The target is a type II toxin-antitoxin system RelE/ParE family toxin from Bacillales, possibly a single domain of it: MYDIKFASKRVEKEMKSFSKDEIKMIEEAMNILSKNPRPANLDFGSVNRCTDVKRIKAKRLRVFYMIDDKNAVVQIGKIENRDSHCYGKDPRTWFQSRVC

The starting binder is a 124-residue nanobody (VHH): QVQLQESGGGLVQAGGSLRLSCAASEHTYVGFVMGWFRQAPGKEREFVAAIRWYDGDTYYADSVKGRFTISRDNAKRTQYLQMSSLKPEDTAVYYCAASFSYSLRPKPSDYDYWGQGTQVTVSS

Folding the sequences together gives this model.
Amino acid sequence: MYDIKFASKRVEKEMKSFSKDEIKMIEEAMNILSKNPRPANLDFGSVNRCTDVKRIKAKRLRVFYMIDDKNAVVQIGKIENRDSHCYGKDPRTWFQSRVC
Amino acid sequence: QVQLQESGGGLVQAGGSLRLSCAASEHTYVGFVMGWFRQAPGKEREFVAAIRWYDGDTYYADSVKGRFTISRDNAKRTQYLQMSSLKPEDTAVYYCAASFSYSLRPKPSDYDYWGQGTQVTVSS
């Protein structure tokens, strides 16, 4: 079972922008990832040109994360609502440790 | 700013019961795991119990197993500590805490938000 953490306080603050229904979708997605960080569904994949960063789709939300198998940790780096904002930010800025 | 607020503390006779409540001051989530810690005078803060919001999974300190029950109401985003068979050694300030870790953790350093505390006094 994997420990789920937010990679930064920025992600924590961004949770305020989601509705109650969206928060429930995020919690359900995190429960799935804690049991299997590479699910067979949810459109699981790697971010293009940054394969250390994984993504899943939870309804209209996208969750970007890293997997640390050695310590059994999943770090959530970004959650975005496709309909509200699509930021072209570099995934390497979402995590405190070096990625990609 | 998110704040946790405990309630339900007080004075109770040994063998009695109390129920503590903890809620966030805002509608937003403050973490995925909620916990209770306690601190007696001159002692370090000690883990009591923890619960995960999503599935209600729980973890208890050995000293309270079978006597204390942690629960939650997801609709109200409120968690409860039902304390039964209270002993004088349960006398402490009880703190509600929240963590963005998804796993149930007993160390205070794993918790991001803390309440102000509520006094529980168990008389002999």

The site spans the target's N-terminal strand (Asp3 to Phe6) and a helical surface running from Lys9 to Ser34. The nanobody's CDR3 lies along the strand and reaches the helices, CDR1 and CDR2 meet the helical surface around target Glu27, and framework Arg77 forms a salt bridge with that glutamate. Residues are numbered sequentially along each chain, not by an antibody scheme. All structures and binding effects described here are computed, and none is measured. Each variant is built on the running best, initially the starting nanobody, and compared with it.

R52Q + S101R is predicted to destabilize the complex severely. Arg52 in CDR2 has no persistent contact with the target, while Ser101 in CDR3 hydrogen-bonds to target Asp3. The variant cannot be placed reliably on the target, and the loss cannot be assigned to either substitution alone.

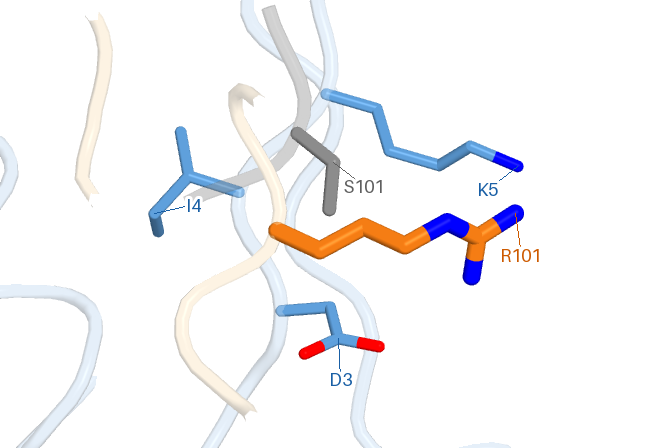
S101R beside target Asp3, Ile4 and Lys5, with the old side chain in gray, the new one in orange and target residues in blue. The close-ups each come from a single predicted structure, whose polar contacts are dashed; some don't hold up in repeat predictions, and the text doesn't count them.

F32R is expected to hurt greatly. Phe32 in CDR1 rests against target Phe6, Met30 and Glu27, and with arginine the model finds no dependable binding mode. Although Glu27 offers an opposite charge, the patch is largely nonpolar and probably accommodates a guanidinium group poorly.

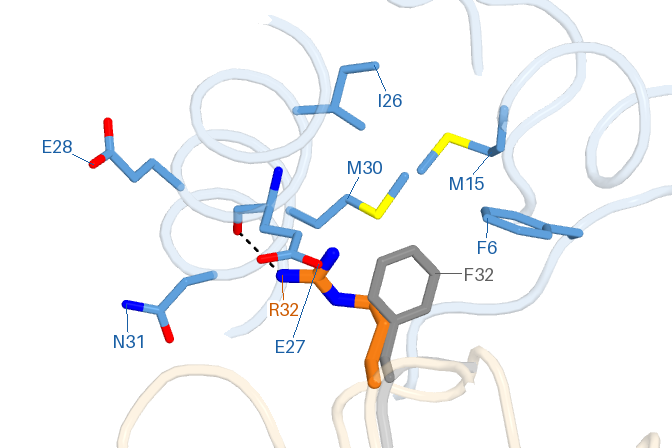
F32R with target Phe6, Met15, Ile26, Glu27 and Met30.

The F32L + S101E variant is far less likely to bind, by the model, and has no well-defined placement. Leucine keeps position 32 hydrophobic but gives up the flat ring, while glutamate puts a negative charge where serine bonded to target Asp3. Either could be responsible.

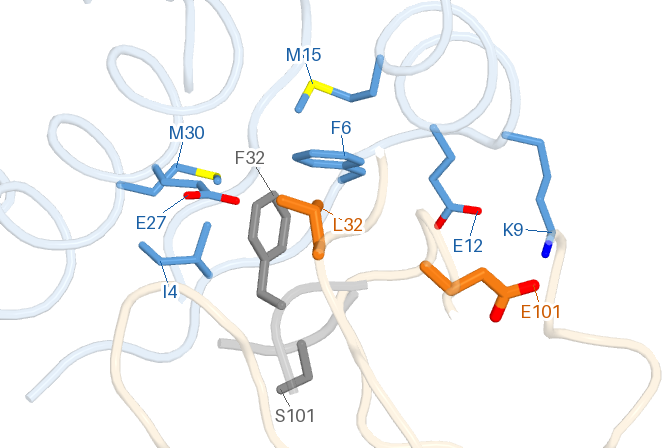
F32L + S101E with target Ile4, Phe6, Glu12, Glu27 and Met30.

T28K + Y102H leaves predicted binding about the same. In CDR1, Lys28 reaches the backbone of target Phe18, whereas threonine had no lasting contact. In CDR3, His102 keeps tyrosine's main-chain hydrogen bond with target Ile4 and its packing against Ile4, Met30 and Asn31, but loses the Ser34 contact and the hydrogen bond to Asn31. Gains and losses may cancel, or may all be minor.

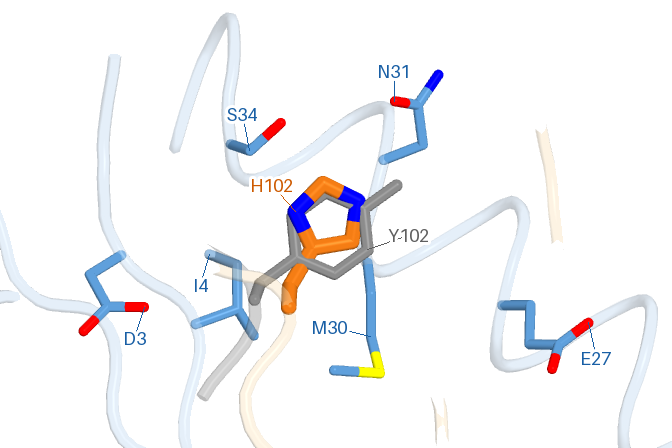
Y102H with target Ile4, Met30, Asn31 and Ser34.

With F32K, the model predicts a strongly destabilized complex and no longer settles on an arrangement. Like arginine, lysine replaces the ring against target Phe6 and Met30 with a flexible, charged chain, which reinforces the inference that this spot needs nonpolar packing.

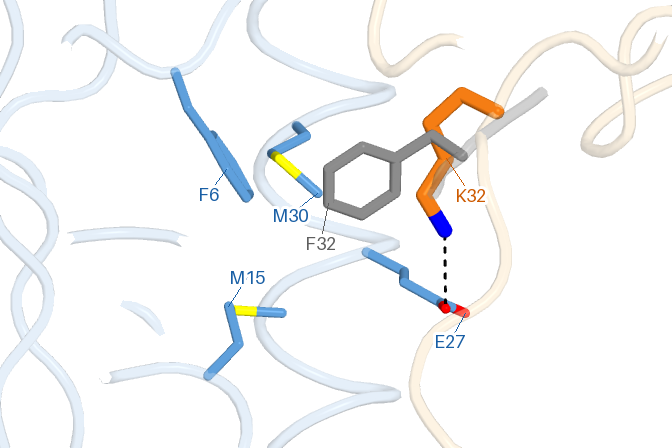
F32K with target Phe6, Met15, Glu27 and Met30.

Y54N + F100R is expected to hurt badly. Tyr54 in CDR2 lies across target Glu27, Glu28 and Asn31, and Phe100 in CDR3 touches target Phe6 and Glu12. Without both rings the binding mode becomes uncertain, though their separate contributions are not resolved.

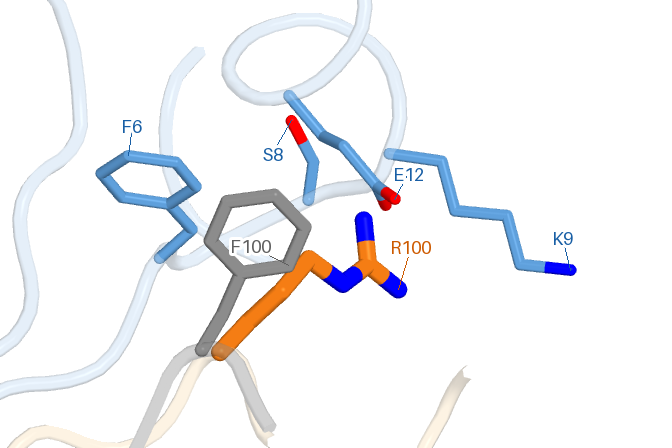
F100R, superimposed on the earlier design's pose, with target Phe6, Ser8, Lys9 and Glu12.

Y29R makes the nanobody less likely to bind, by the model. Tyr29 in CDR1 sits against target Ile23 and Glu27. Arginine instead hydrogen-bonds to the backbone of target Lys16 and Phe18 and touches Ser19 and Lys20. CDR3 also loses the bond from Ser101 to target Asp3 and the contacts of Tyr113 with target Glu12. The new polar contacts apparently do not make up for these losses.

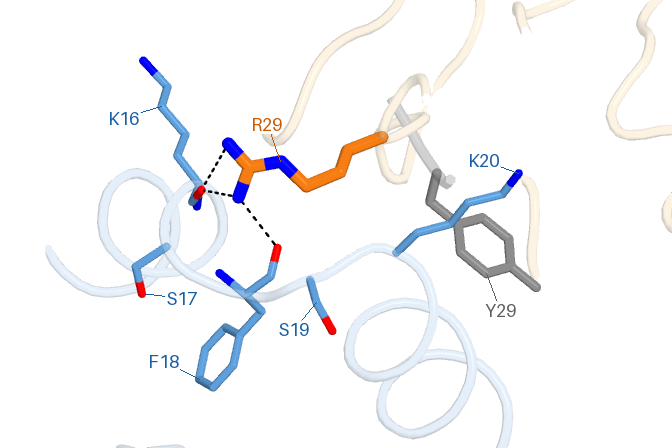
Y29R, with the old binder superimposed on the new pose, near target Lys16, Phe18, Ser19 and Lys20.

S101F is predicted to stabilize the complex and becomes the running best. Serine's hydrogen bond to target Asp3 gives way to a ring lying against target Lys5, whose long aliphatic stem is a plausible partner for an aromatic face. Elsewhere, binder Asp112 gains a salt bridge with target Lys9, while Tyr113 loses its contacts with target Glu12 and Phe32 its contact with target Glu27. The benefit may therefore include a wider adjustment of the fit.

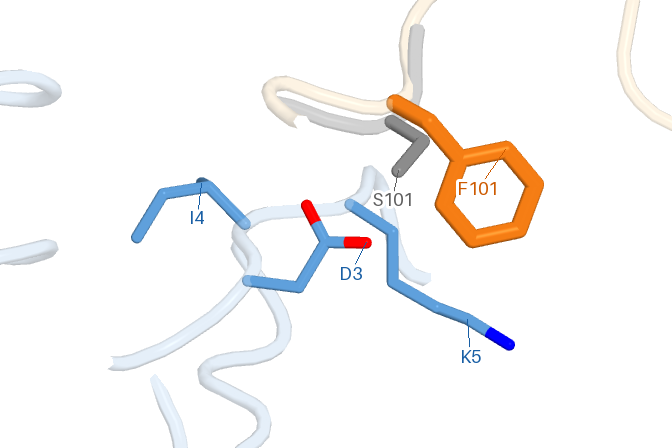
S101F with target Asp3, Ile4 and Lys5.

Adding S103R + D112T, both in CDR3, is expected to help, and the pair is carried forward. Arg103 keeps the backbone hydrogen bond to target Asp3 and trades serine's side-chain bond for packing against that residue. Thr112 only grazes target Glu12, giving up the salt bridge to Lys9 but removing a negative charge close to the glutamate. In CDR1, Thr28 loses contact with target Lys16 and Tyr29 its packing against target Glu27. Better charge complementarity near Asp3 and Glu12 is a reasonable explanation, but neither substitution can be credited alone.

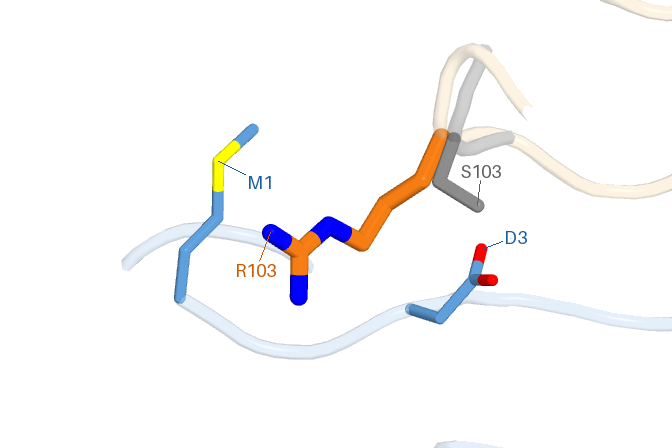
S103R with target Met1 and Asp3.

T112K has no appreciable effect on predicted stability, so threonine stays. Lysine turns a marginal contact with target Glu12 into packing and a salt bridge. The contacts do not explain why this brings no gain.

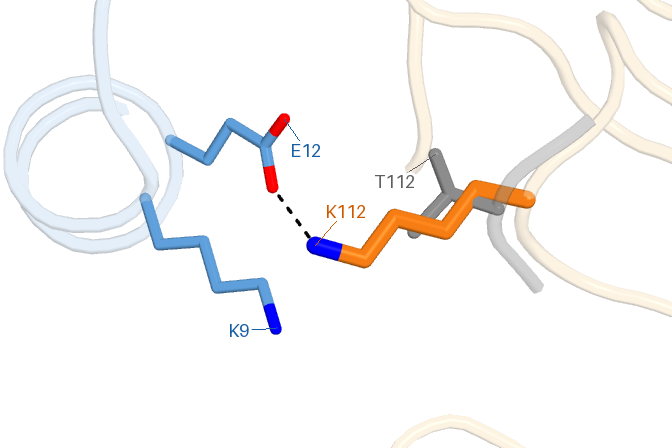
T112K with target Lys9 and Glu12.

The Y102F variant is about as likely to bind as the running best, by the model, and is not adopted. Phenylalanine keeps the backbone bonds to target Asp3 and Ile4 and the packing against Ile4, Met30, Asn31 and Ser34, losing only the hydrogen bond to Asn31. The hydroxyl thus appears dispensable, consistent with the histidine variant.

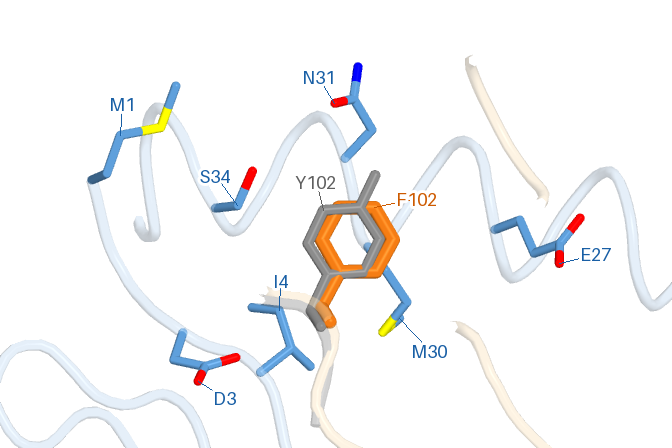
Y102F with target Asp3, Ile4, Met30, Asn31 and Ser34.

Y29S is predicted to destabilize the complex sharply, leaving no reliable placement. In the running best, Tyr29 covers target Met15 and Ile23, and serine is probably too small and polar to do so. Together with Y29R, this suggests a need for a bulky side chain that stays on that hydrophobic surface.

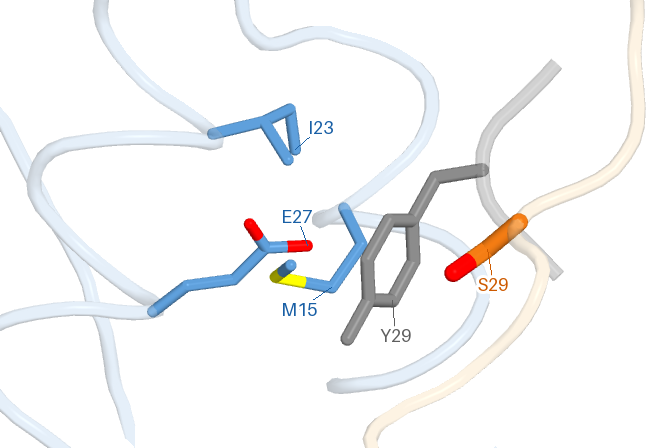
Y29S with target Met15, Ile23 and Glu27.

For F32Y, the expected harm is large. Phe32 contacts target Phe6 and Met30 in the running best, and a single added hydroxyl leaves the model unsure how the proteins meet. Aromaticity alone is evidently insufficient, perhaps because the site has no room for a polar tip or no suitable partner for it.

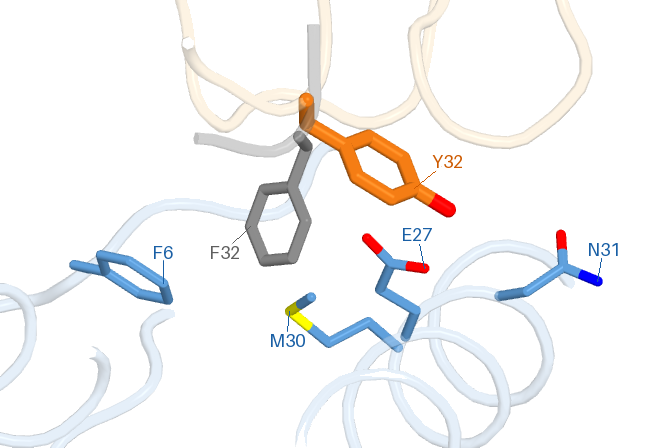
F32Y with target Phe6, Glu27, Met30 and Asn31.

Y102W yields a nanobody more likely to bind, by the model, and is kept. Tryptophan preserves the backbone bonds to target Asp3 and Ile4 and the packing against Ile4, Met30 and Asn31. It also reaches Glu27 and hydrogen-bonds to Ser34 instead of Asn31, while binder Arg77 loses its salt bridge to Glu27. Since the smaller rings behave much alike here, the gain plausibly comes from the indole filling more of the space between strand and helix, possibly aided by its new bond.

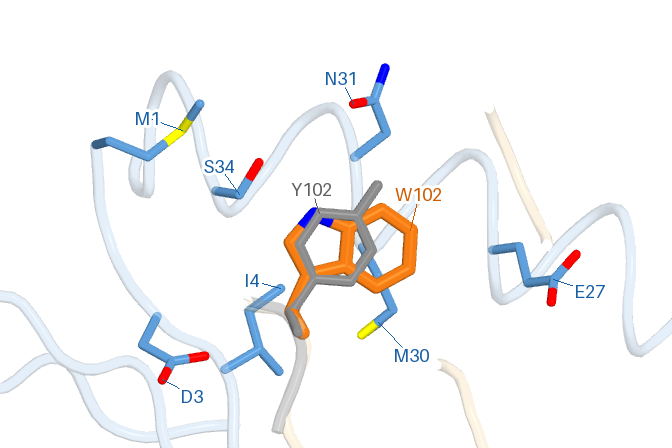
Y102W with target Ile4, Glu27, Met30, Asn31 and Ser34.

R105Y is expected to hurt. Arg105 in CDR3 forms a salt bridge with target Asp3, which tyrosine replaces with a hydrogen bond and packing. Binder Tyr54 gains a hydrogen bond to target Glu28, but the net loss suggests that the charge pairing at Asp3 is worth more than these neutral contacts.

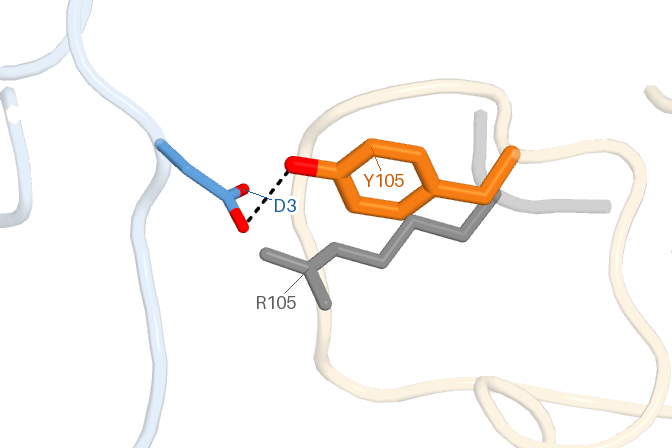
R105Y with target Asp3.

R103K is predicted neither to stabilize nor to destabilize the complex noticeably, and arginine is retained. Lysine keeps the backbone bond and packing with target Asp3 and also touches target Met1. Both side chains are long and positive, which may be why they are interchangeable.

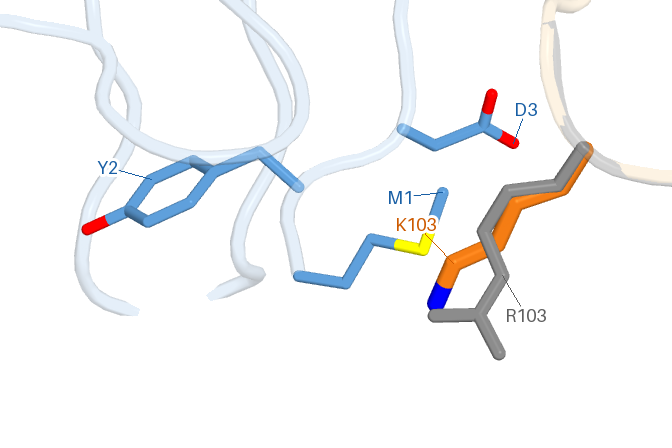
R103K with target Met1, Tyr2 and Asp3.

By the model, Y54P makes binding much less likely, and no convincing arrangement emerges. Proline removes the broad ring lying over target Glu27, Glu28 and Asn31 and also constrains the CDR2 backbone, so lost packing, an altered loop or both may be the cause.

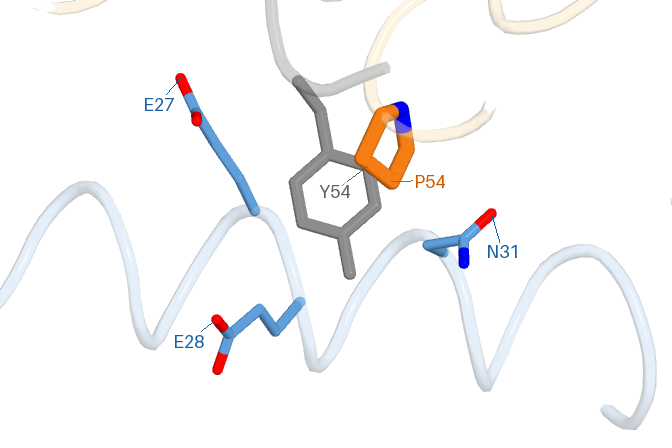
Y54P with target Glu27, Glu28 and Asn31.

The best design overall carries S101F + Y102W + S103R + D112T. It is predicted to bind far better than the starting nanobody, with a confidently modelled interface, and has this sequence: QVQLQESGGGLVQAGGSLRLSCAASEHTYVGFVMGWFRQAPGKEREFVAAIRWYDGDTYYADSVKGRFTISRDNAKRTQYLQMSSLKPEDTAVYYCAASFFWRLRPKPSDYTYWGQGTQVTVSS

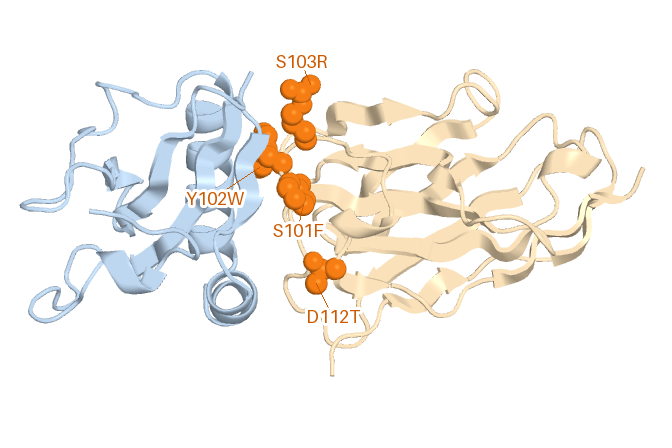
The whole final complex, with the target in pale blue, the binder in pale orange and side chains that differ from the start as orange spheres.

The predictions favor a binder that covers this target's helical surface with aromatic rings and pairs its CDR3 backbone with target Asp3 and Ile4. Binder position 32, set among target Phe6, Met15, Ile26, Glu27 and Met30, tolerates none of the replacements tried for phenylalanine. Tyrosine is preferred at 29, over target Met15 and Ile23, and at 54, over target Glu27, Glu28 and Asn31. Phe100 adjoins target Phe6, Glu12 and Met15 and is worth keeping, although it is never varied alone. Along the strand, the model favors phenylalanine at 101 against target Lys5, tryptophan at 102 reaching from target Ile4 to the helix, and arginine at 105 paired with target Asp3. Arginine or lysine serves at 103 and threonine or lysine at 112, a combination that replaces the original serine and aspartate to good effect.

The predictions argue against charged or polar groups at 32, small or charged replacements for Tyr29, proline at 54 and loss of the positive charge at 105. An extra salt bridge or hydrogen bond does not by itself improve modelled binding, and is a poor exchange for a well-seated ring.